Client: Which surface of the target does this nanobody cover? The target is the C-terminal domain of Spo0A, a bacterial sporulation initiation factor. Residues are counted in order along each chain, not by an antibody scheme.
Target sequence: MRKIREQIYQDLRKLGLADSYYGEKFLYLALEIIQEEPTRLCCISKQIYPEIAKQYDTNIVCVERNLRTFISKLWETGHYEYFEKLAGKTLNKKPSNGEFLDIMSMYLENVDE
Starting nanobody, the first parent sequence: EVQLVESGGGVVQPGGSLRLSCAASGSLYNVEIQAWYRQAPGKQRELVALITGDGKAASADSVKGRFTISRVNAKDTVYLQMNSLRPEDTALYYCYMKDKVYGRTVNYWGQGTLVTVSS

The two are predicted to dock like this:
């Protein structure tokens, strides 16, 4: 289900992050895809980005760039600490898109209501 | 209480093969994910291969065609078959299992087994 998107969205808005980043939207869809088919984590550029690109009528390069930019923004501004708190884990280096998706998928629970 | 125990690591020449094993000691309830990760010195831990509870498996692009994850039917033992090993595969290899216990996720990690590929 899409409970992860709703939880993260509300929390990011409480932190004051503007809802203007396509990277945030791509992150939500990537996490939903992983929840349904976790093996796609093994090859995100071939198994995740194309589906996002199709849904948002864009290309794989744009998907990769927007995800990377959003993650960089979180890292640089300290908003990344929210995800570390959620995951219960500290990161010593800025993660790649794949590493970030892997970490989030591992520690975010899919809670049925 | 579940513990994961890896074995099968060692020193091997480039081009060689190793088979890693990971056994769960204790009761697993509803295993969703079983995977192998590795961490080389100075690098972050990376996913190597993953198998789902219903048996779908994949390997990361960096090892595709060379490493294969598999398991026994009882899902308490997983393997990583490593072929055509290269020096860059040198790392500490960790077993991971994601279990679902009464609706809650429980993540299990092994202590790791060292693989060294050197001439």
């Amino acid at each position: 289900m899409r409970k992860i998107r709703e939880q993260i969205y509300q929390d990011l808005r409480k932190l004051g992050l503007a809802d203007s980043y396509y990277g945030e939207k791509f992150l939500y869809l990537a996490l939903e895809i992983i929840q349904e088919e976790p093996t796609r984590l093994c090859c995100i550029s071939k198994q995740i980005y194309p589906e996002i690109a199709k849904q948002y009528d864009t290309n794989i390069v744009c998907v990769e760039r927007n995800l990377r930019t959003f993650i960089s923004k979180l890292w640089e501004t300290g908003h990344y600490e929210y995800f570390e708190k959620l995951a219960g884990k500290t990161l010593n280096k800025k993660p790649s898109n794949g590493e970030f998706l892997d970490i989030m998928s591992m520690y975010l629970e899919n809670v049925d209501e | 209480e579940v513990q994961l125990v890896e074995s099968g690591g060692g020193v091997v020449q480039p081009g060689g093969s190793l088979r890693l094993s990971c056994a769960a000691s204790g009761s697993l309830y509803n295993v969703e994910i079983q995977a192998w990760y590795r961490q080389a010195p100075g690098k972050q831990r990376e996913l190597v291969a993953l198998i789902t509870g219903d048996g779908k498996a994949a390997s990361a692009d960096s090892v595709k065609g060379r490493f294969t994850i598999s398991r026994v039917n009882a899902k308490d033992t997983v393997y990583l078959q490593m072929n055509s090993l290269r020096p860059e595969d040198t790392a500490l290899y960790y077993c991971y299992m994601k279990d679902k216990v009464y609706g809650r996720t429980v993540n299990y990690w092994g202590q790791g087994t060292l693989v060294t590929v050197s001439s």

Consultant: It covers a patch of helices and loops. On one side, the target's Pro38, Thr39, Leu41 and Cys42 form a largely nonpolar area, met by the binder's Ile33, Leu50, Thr52, Ala58 and Leu47. On the other, the target offers Lys93, Glu99, Asp102 and Met106. There the binder's Gln44 hydrogen-bonds to the backbone of Lys93, Tyr37 hydrogen-bonds to Asp102, and Tyr96 and Trp109 rest against Met106. Every structure and every binding outcome we discuss is computed, and none has been confirmed by experiment.

Client: Start with Ala58, in CDR2. What does lysine in place of Ala58 do?

Consultant: It is expected to be a much weaker binder, so the parent sequence stays as it is. Ala58 sits against the target's Thr39 and Cys42. With lysine, the model finds no placement it can trust. The likely problem is size: a long side chain replaces a very small one.

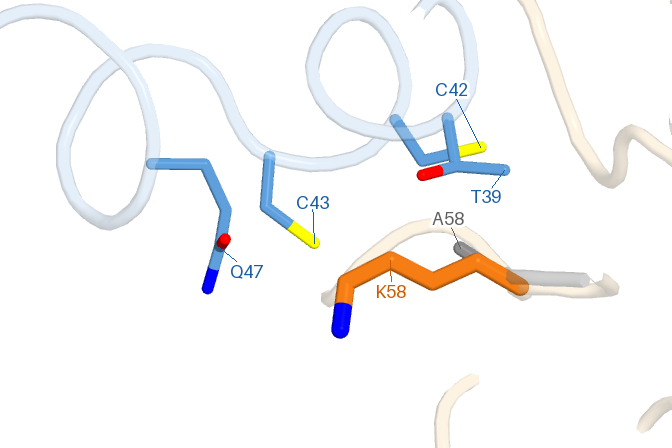
Lysine in place of Ala58 near target residues Thr39, Cys42, Cys43 and Gln47, with the old side chain gray, the new one orange and the target blue. Dashes in these pictures mark polar contacts in a single prediction; only those that persist from model to model count as bonds in the text.

Client: The next round has four mutations: methionine in place of Leu50, leucine in place of Lys56 and leucine in place of Ala58, all in CDR2, plus tryptophan in place of Tyr96 in CDR3.

Consultant: Together they come out far behind in the prediction, and none is kept. Leu50 covers the target's Pro38 and Thr39, Ala58 touches Thr39 and Cys42, Tyr96 meets Met106, and Lys56 only grazes Glu37 and Thr39. The model can no longer place the binder reliably. Extra bulk at 58 may contribute, but four simultaneous changes hide the culprit.

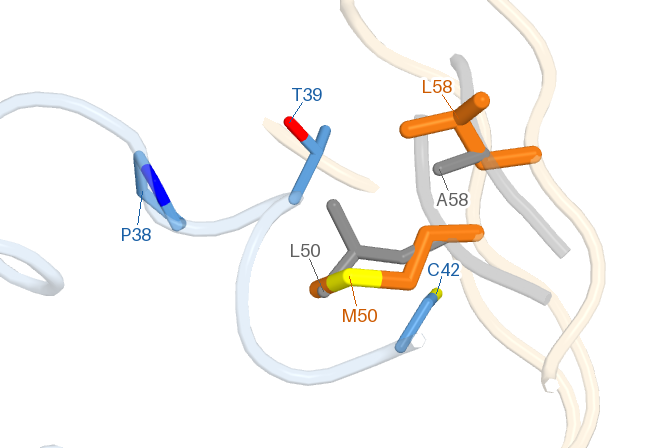
Methionine in place of Leu50 and leucine in place of Ala58, near target residues Pro38, Thr39 and Cys42.

Client: And aspartate in place of Ala57, the CDR2 neighbor?

Consultant: Computed binding hardly moves, and the parent sequence is retained. Ala57 has only a light touch on the target's Thr39, and so does aspartate. With so little contact at stake, a new charge probably matters little here.

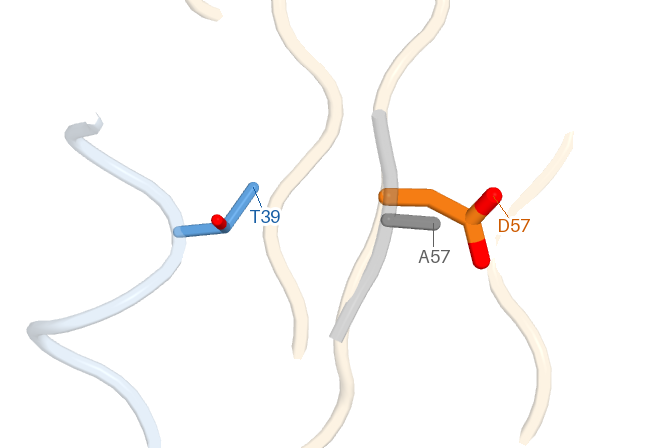
Aspartate in place of Ala57, beside target residue Thr39.

Client: Another set of four: tyrosine in place of Lys56 and methionine in place of Ser59 in CDR2, with lysine in place of Tyr96 and glutamate in place of Arg104 in CDR3.

Consultant: This combination is predicted to impair binding severely, so it is dropped. Tyr96 is the main contact involved, lying against the target's Met106. Lys56 and Ser59 make only slight contacts, with Glu37 and Thr39 and with Cys42 respectively, and Arg104 has no lasting one. No dependable pose emerges. Trading an aromatic ring for a charged chain beside Met106 is a plausible cause, though not an isolated one.

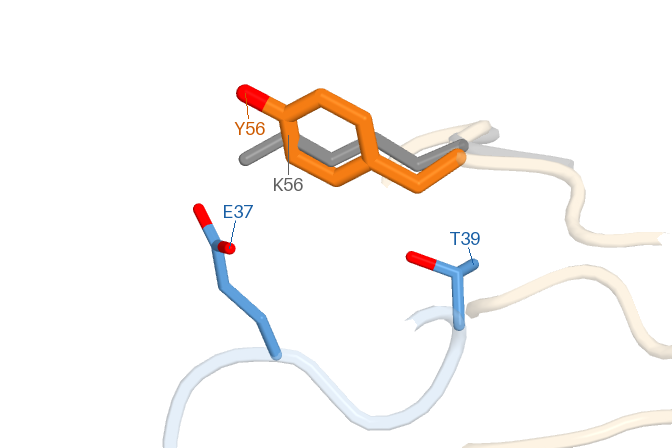
Tyrosine in place of Lys56, laid onto the earlier design's pose near target residues Glu37 and Thr39.

Client: What about a single mutation in CDR3, tyrosine in place of Lys98?

Consultant: Computed binding goes down sharply, and Lys98 stays. It only brushes the target's Ser105 and Met106, yet with tyrosine the model loses its confident placement. Losing the positive charge may matter, but such faint contacts don't explain so large a drop.

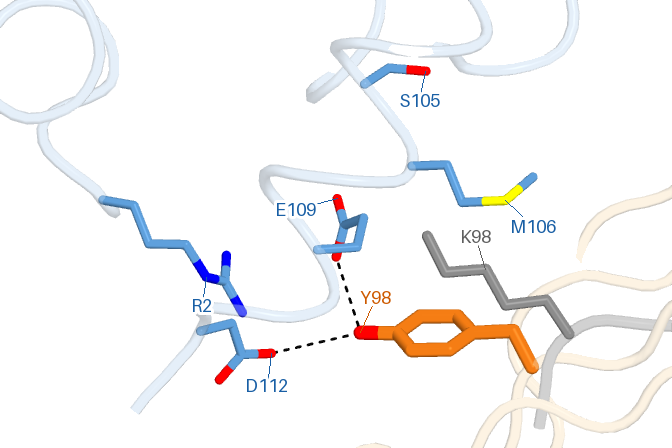
Tyrosine in place of Lys98, with target residues Arg2, Ser105, Met106, Glu109 and Asp112.

Client: Now phenylalanine in place of Leu50, leucine in place of Ala58, asparagine in place of Ser59 and asparagine in place of Tyr96.

Consultant: The set is expected to hurt badly, and the parent sequence is unchanged. It disturbs the coverage of the target's Pro38, Thr39 and Cys42 by Leu50 and Ala58, and the contact between Tyr96 and Met106. The model offers no credible arrangement. Larger side chains at 50 and 58 could crowd that surface, but the shares can't be separated.

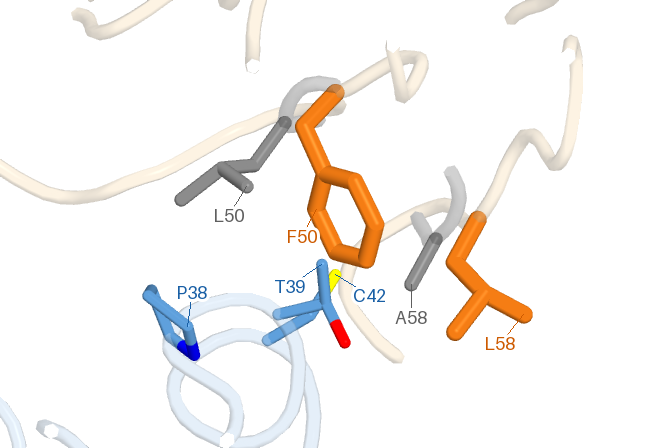
Phenylalanine in place of Leu50 and leucine in place of Ala58, near target residues Pro38, Thr39 and Cys42.

Client: And if tyrosine replaces both Leu50 and Ser59, glycine replaces Ala57, and leucine replaces Tyr96?

Consultant: That variant is predicted to bind far more weakly, so nothing carries forward. Leu50 and Tyr96 hold the substantial contacts, with the target's Pro38 and Thr39 and with Met106; Ala57 and Ser59 are marginal. Again no reliable pose appears. The bulkier, more polar tyrosine at 50 is one suspect among four.

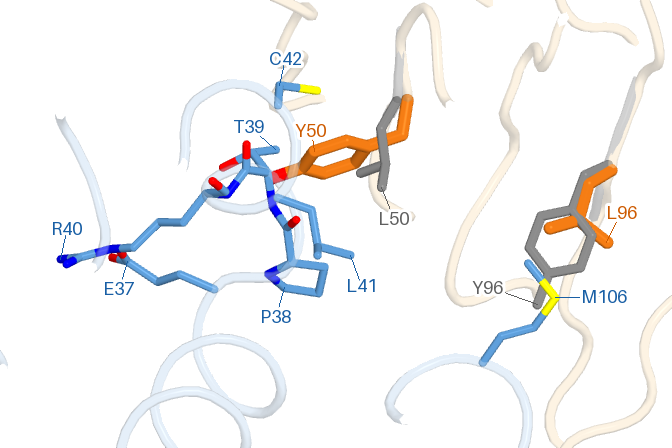
Tyrosine in place of Leu50 and leucine in place of Tyr96, laid onto the earlier design's pose around target residues Glu37 to Cys42 and Met106.

Client: Next come phenylalanine in place of Leu50, arginine in place of both Ala58 and Ser59, and leucine in place of Asn107 in CDR3.

Consultant: This one falls well behind in the prediction, and the parent sequence stands. Ala58 rests on the target's Thr39 and Cys42, while Asn107 makes only passing contact with Met106 and Tyr107. The variant has no placement worth trusting. Arginine is far larger than alanine, which probably counts against it at 58, though the other three may share the blame.

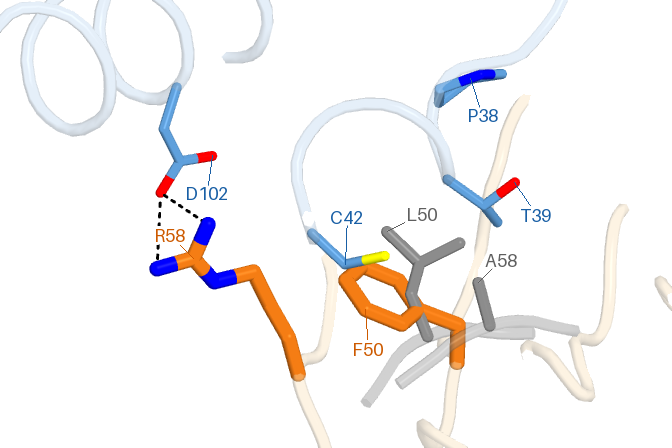
Phenylalanine in place of Leu50 and arginine in place of Ala58, with target residues Pro38, Thr39, Cys42 and Asp102.

Client: Take Leu50 alone, then. What does serine do there?

Consultant: Serine in place of Leu50 is expected to be a much weaker binder, and leucine is kept. Leu50 lies on the target's Pro38 and Thr39, and the model loses the pose without it. Serine is smaller and polar, so it probably gives up the nonpolar cover that leucine provides. Here a single mutation is clearly responsible.

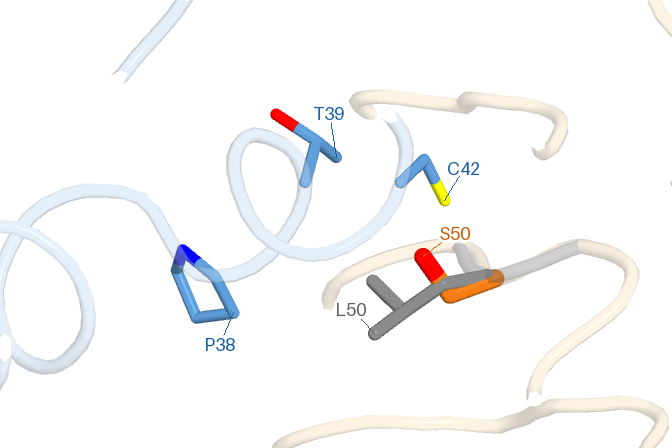
Serine in place of Leu50, laid onto the earlier design's pose near target residues Pro38, Thr39 and Cys42.

Client: In CDR1, how does glutamine in place of Glu32 fare?

Consultant: It makes next to no difference to predicted binding, and the parent sequence remains. Neither glutamate nor glutamine has a lasting contact with the target, which probably explains why removing the charge costs so little.

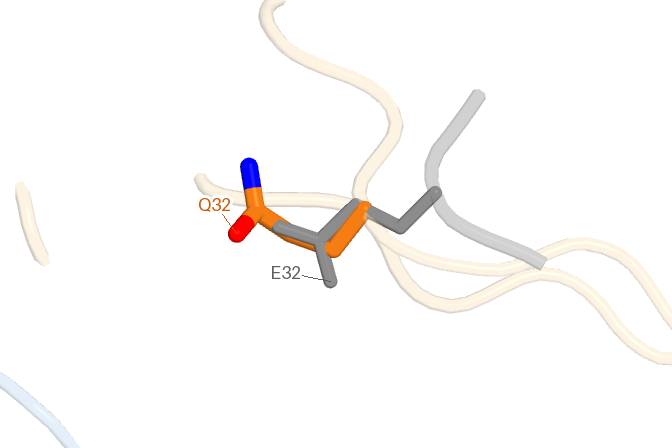
Glutamine in place of Glu32, with no target residue close enough to be drawn.

Client: Back to Lys98, this time with arginine in its place.

Consultant: Arginine is predicted to improve binding, and it joins the parent sequence. Where Lys98 merely brushed the target's Ser105 and Met106, Arg98 lies against Glu109 and forms a salt bridge with it. The binder's Lys100 gains a salt bridge to Glu109 too, and Asp61 gains a backbone-to-backbone hydrogen bond with Cys42. There are costs: Glu32 now sits near Glu109, like charge facing like, and Tyr37 loses its contact with Met106. Both lysine and arginine are positive, so arginine's extra length may be what helps.

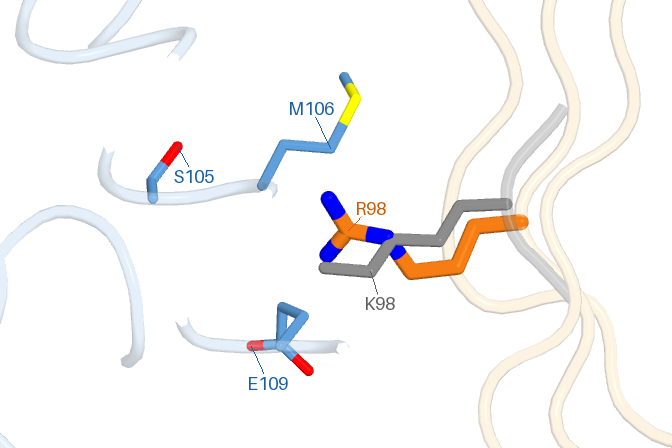
Arginine in place of Lys98, near target residues Ser105, Met106 and Glu109.

Client: From that new parent sequence, consider threonine in place of Ala57, isoleucine in place of Tyr96, histidine in place of Arg104 and tyrosine in place of Thr105.

Consultant: Predicted binding drops steeply, and all four are discarded. In this parent, Arg104 lies against the target's Glu113. Thr105 hydrogen-bonds through its side chain to the backbone of Glu109, and through its own backbone to Glu113. The model cannot place the variant with confidence. Replacing small Thr105 with bulky tyrosine may upset that arrangement, but Tyr96 changes as well.

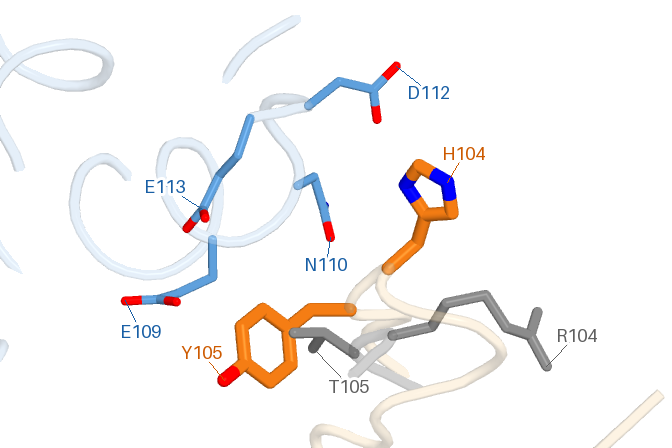
Tyrosine in place of Thr105 and histidine in place of Arg104, with target residues Glu109, Asn110, Asp112 and Glu113.

Client: With Arg98 in place, does leucine in place of Ala58 work by itself?

Consultant: It is expected to hurt considerably, so alanine stays. Ala58 still touches the target's Thr39 and Cys42, and leucine leaves no trustworthy pose. Leucine is nonpolar, as alanine is, which points to size as the likely trouble.

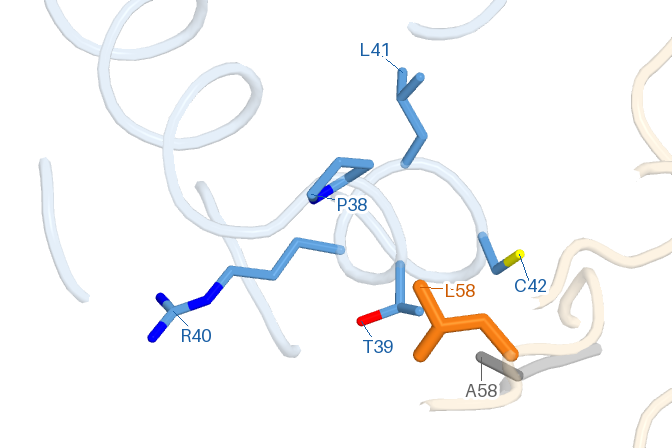
Leucine in place of Ala58, laid onto the earlier design's pose around target residues Pro38 to Cys42.

Client: And threonine in place of Leu50?

Consultant: Threonine comes out far behind in the prediction, and the parent sequence keeps Leu50. The contact at risk is again the one with the target's Pro38 and Thr39, and the model has no firm placement for the variant. Like serine, threonine is smaller and more polar than leucine, so it likely covers that surface less well.

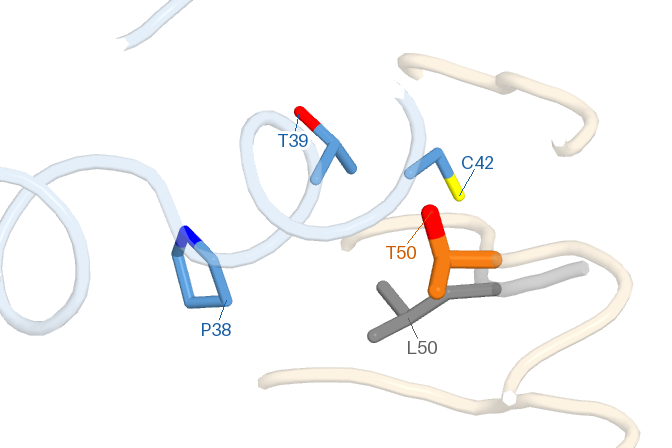
Threonine in place of Leu50, near target residues Pro38, Thr39 and Cys42.

Client: Another group: aspartate in place of Glu32, serine in place of Gly53, glycine in place of Tyr102 and aspartate in place of Asn107.

Consultant: As a group they are predicted to bind better, and all four enter the parent sequence. Asp32 no longer sits close to the target's Glu109, as Glu32 did. Asp107 keeps the hydrogen bond that Asn107 made to Asn110. Positions 53 and 102 have no lasting contact before or after, and Asp61 loses its backbone bond with Cys42. Easing the like-charge clash at 32 may help, but no single mutation can claim the gain.

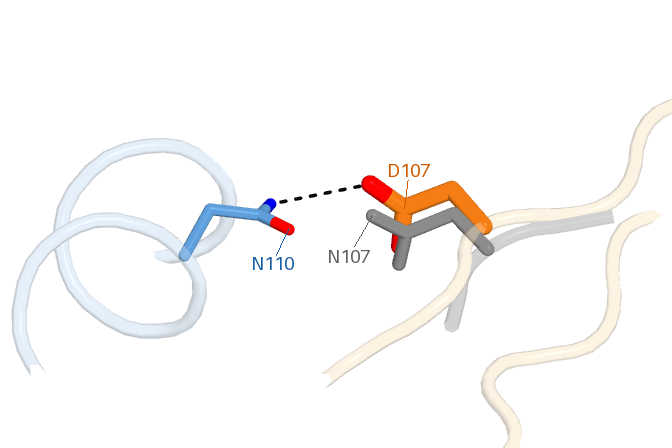
Aspartate in place of Asn107, beside target residue Asn110.

Client: Does leucine in place of Ala58 fare any differently in this newer background?

Consultant: No, computed binding again goes down by a wide margin, and Ala58 remains. The contacts with the target's Thr39 and Cys42 belong to alanine, and the leucine variant has no reliable pose. The same size penalty is the simplest reading.

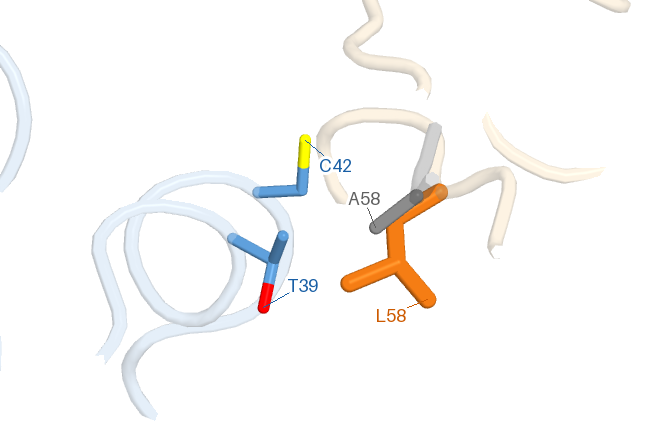
Leucine in place of Ala58, near target residues Thr39 and Cys42.

Client: Then arginine in place of Ile33 in CDR1, alanine in place of Ser59, tryptophan in place of Tyr96 and aspartate in place of Gly103 in CDR3.

Consultant: The result is expected to be a weaker binder, and the parent sequence is left alone. This time the pose survives. Arg33 still lies on the target's Pro38 and adds a salt bridge to Glu109, Trp96 still meets Met106, and Thr105 gains a hydrogen bond to Asn110. However, Gln44 loses its hydrogen bond to the backbone of Lys93, and Asp103 lacks the light touch Gly103 had on Glu113. Those losses may outweigh the gains, but the contacts don't settle it.

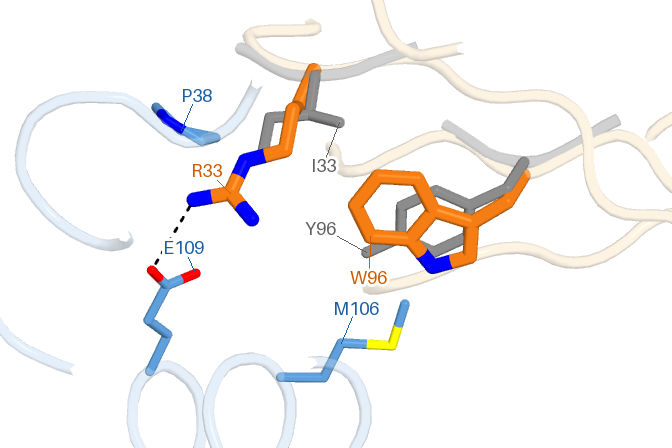
Arginine in place of Ile33 and tryptophan in place of Tyr96, with target residues Pro38, Met106 and Glu109.

Client: So which sequence is the overall best?

Consultant: The one carrying Arg98, Asp32, Ser53, Gly102 and Asp107. It is predicted to bind far better than the starting nanobody, with moderate confidence in its modelled interface.
Best sequence: EVQLVESGGGVVQPGGSLRLSCAASGSLYNVDIQAWYRQAPGKQRELVALITSDGKAASADSVKGRFTISRVNAKDTVYLQMNSLRPEDTALYYCYMRDKVGGRTVDYWGQGTLVTVSS

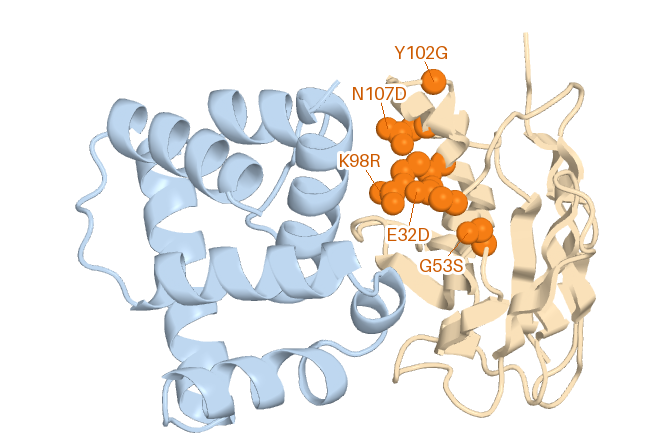
The whole final complex, with the target pale blue, the binder pale orange and the side chains that differ from the start shown as orange spheres.

Client: What does this target want from a binder?

Consultant: The predictions favor a snug, nonpolar fit over the target's Pro38, Thr39 and Cys42. Position 50 needs leucine: serine and threonine each fail alone, while methionine, phenylalanine and tyrosine fail only in company, so the case against them is weaker. Position 58 needs something as small as alanine, since lysine and leucine each fail alone.

Near the target's Glu109, positive charge is favored. Arginine is best at 98, lysine is workable and tyrosine is poor, while Lys100 adds a salt bridge in the final model. Avoiding extra negative charge near Glu109 is sensible but unproven, because the change at 32 came with three others.

Keep Tyr96 against the target's Met106, with the caution that its replacements were never tested alone. Preserve the polar anchors too: Tyr37 to Asp102, Gln44 to the backbone of Lys93, Thr105 to the backbone of Glu109, and Asp107 to Asn110. Position 57 looks more forgiving, at least toward aspartate. Above all, avoid bulk at 58 and small polar side chains at 50.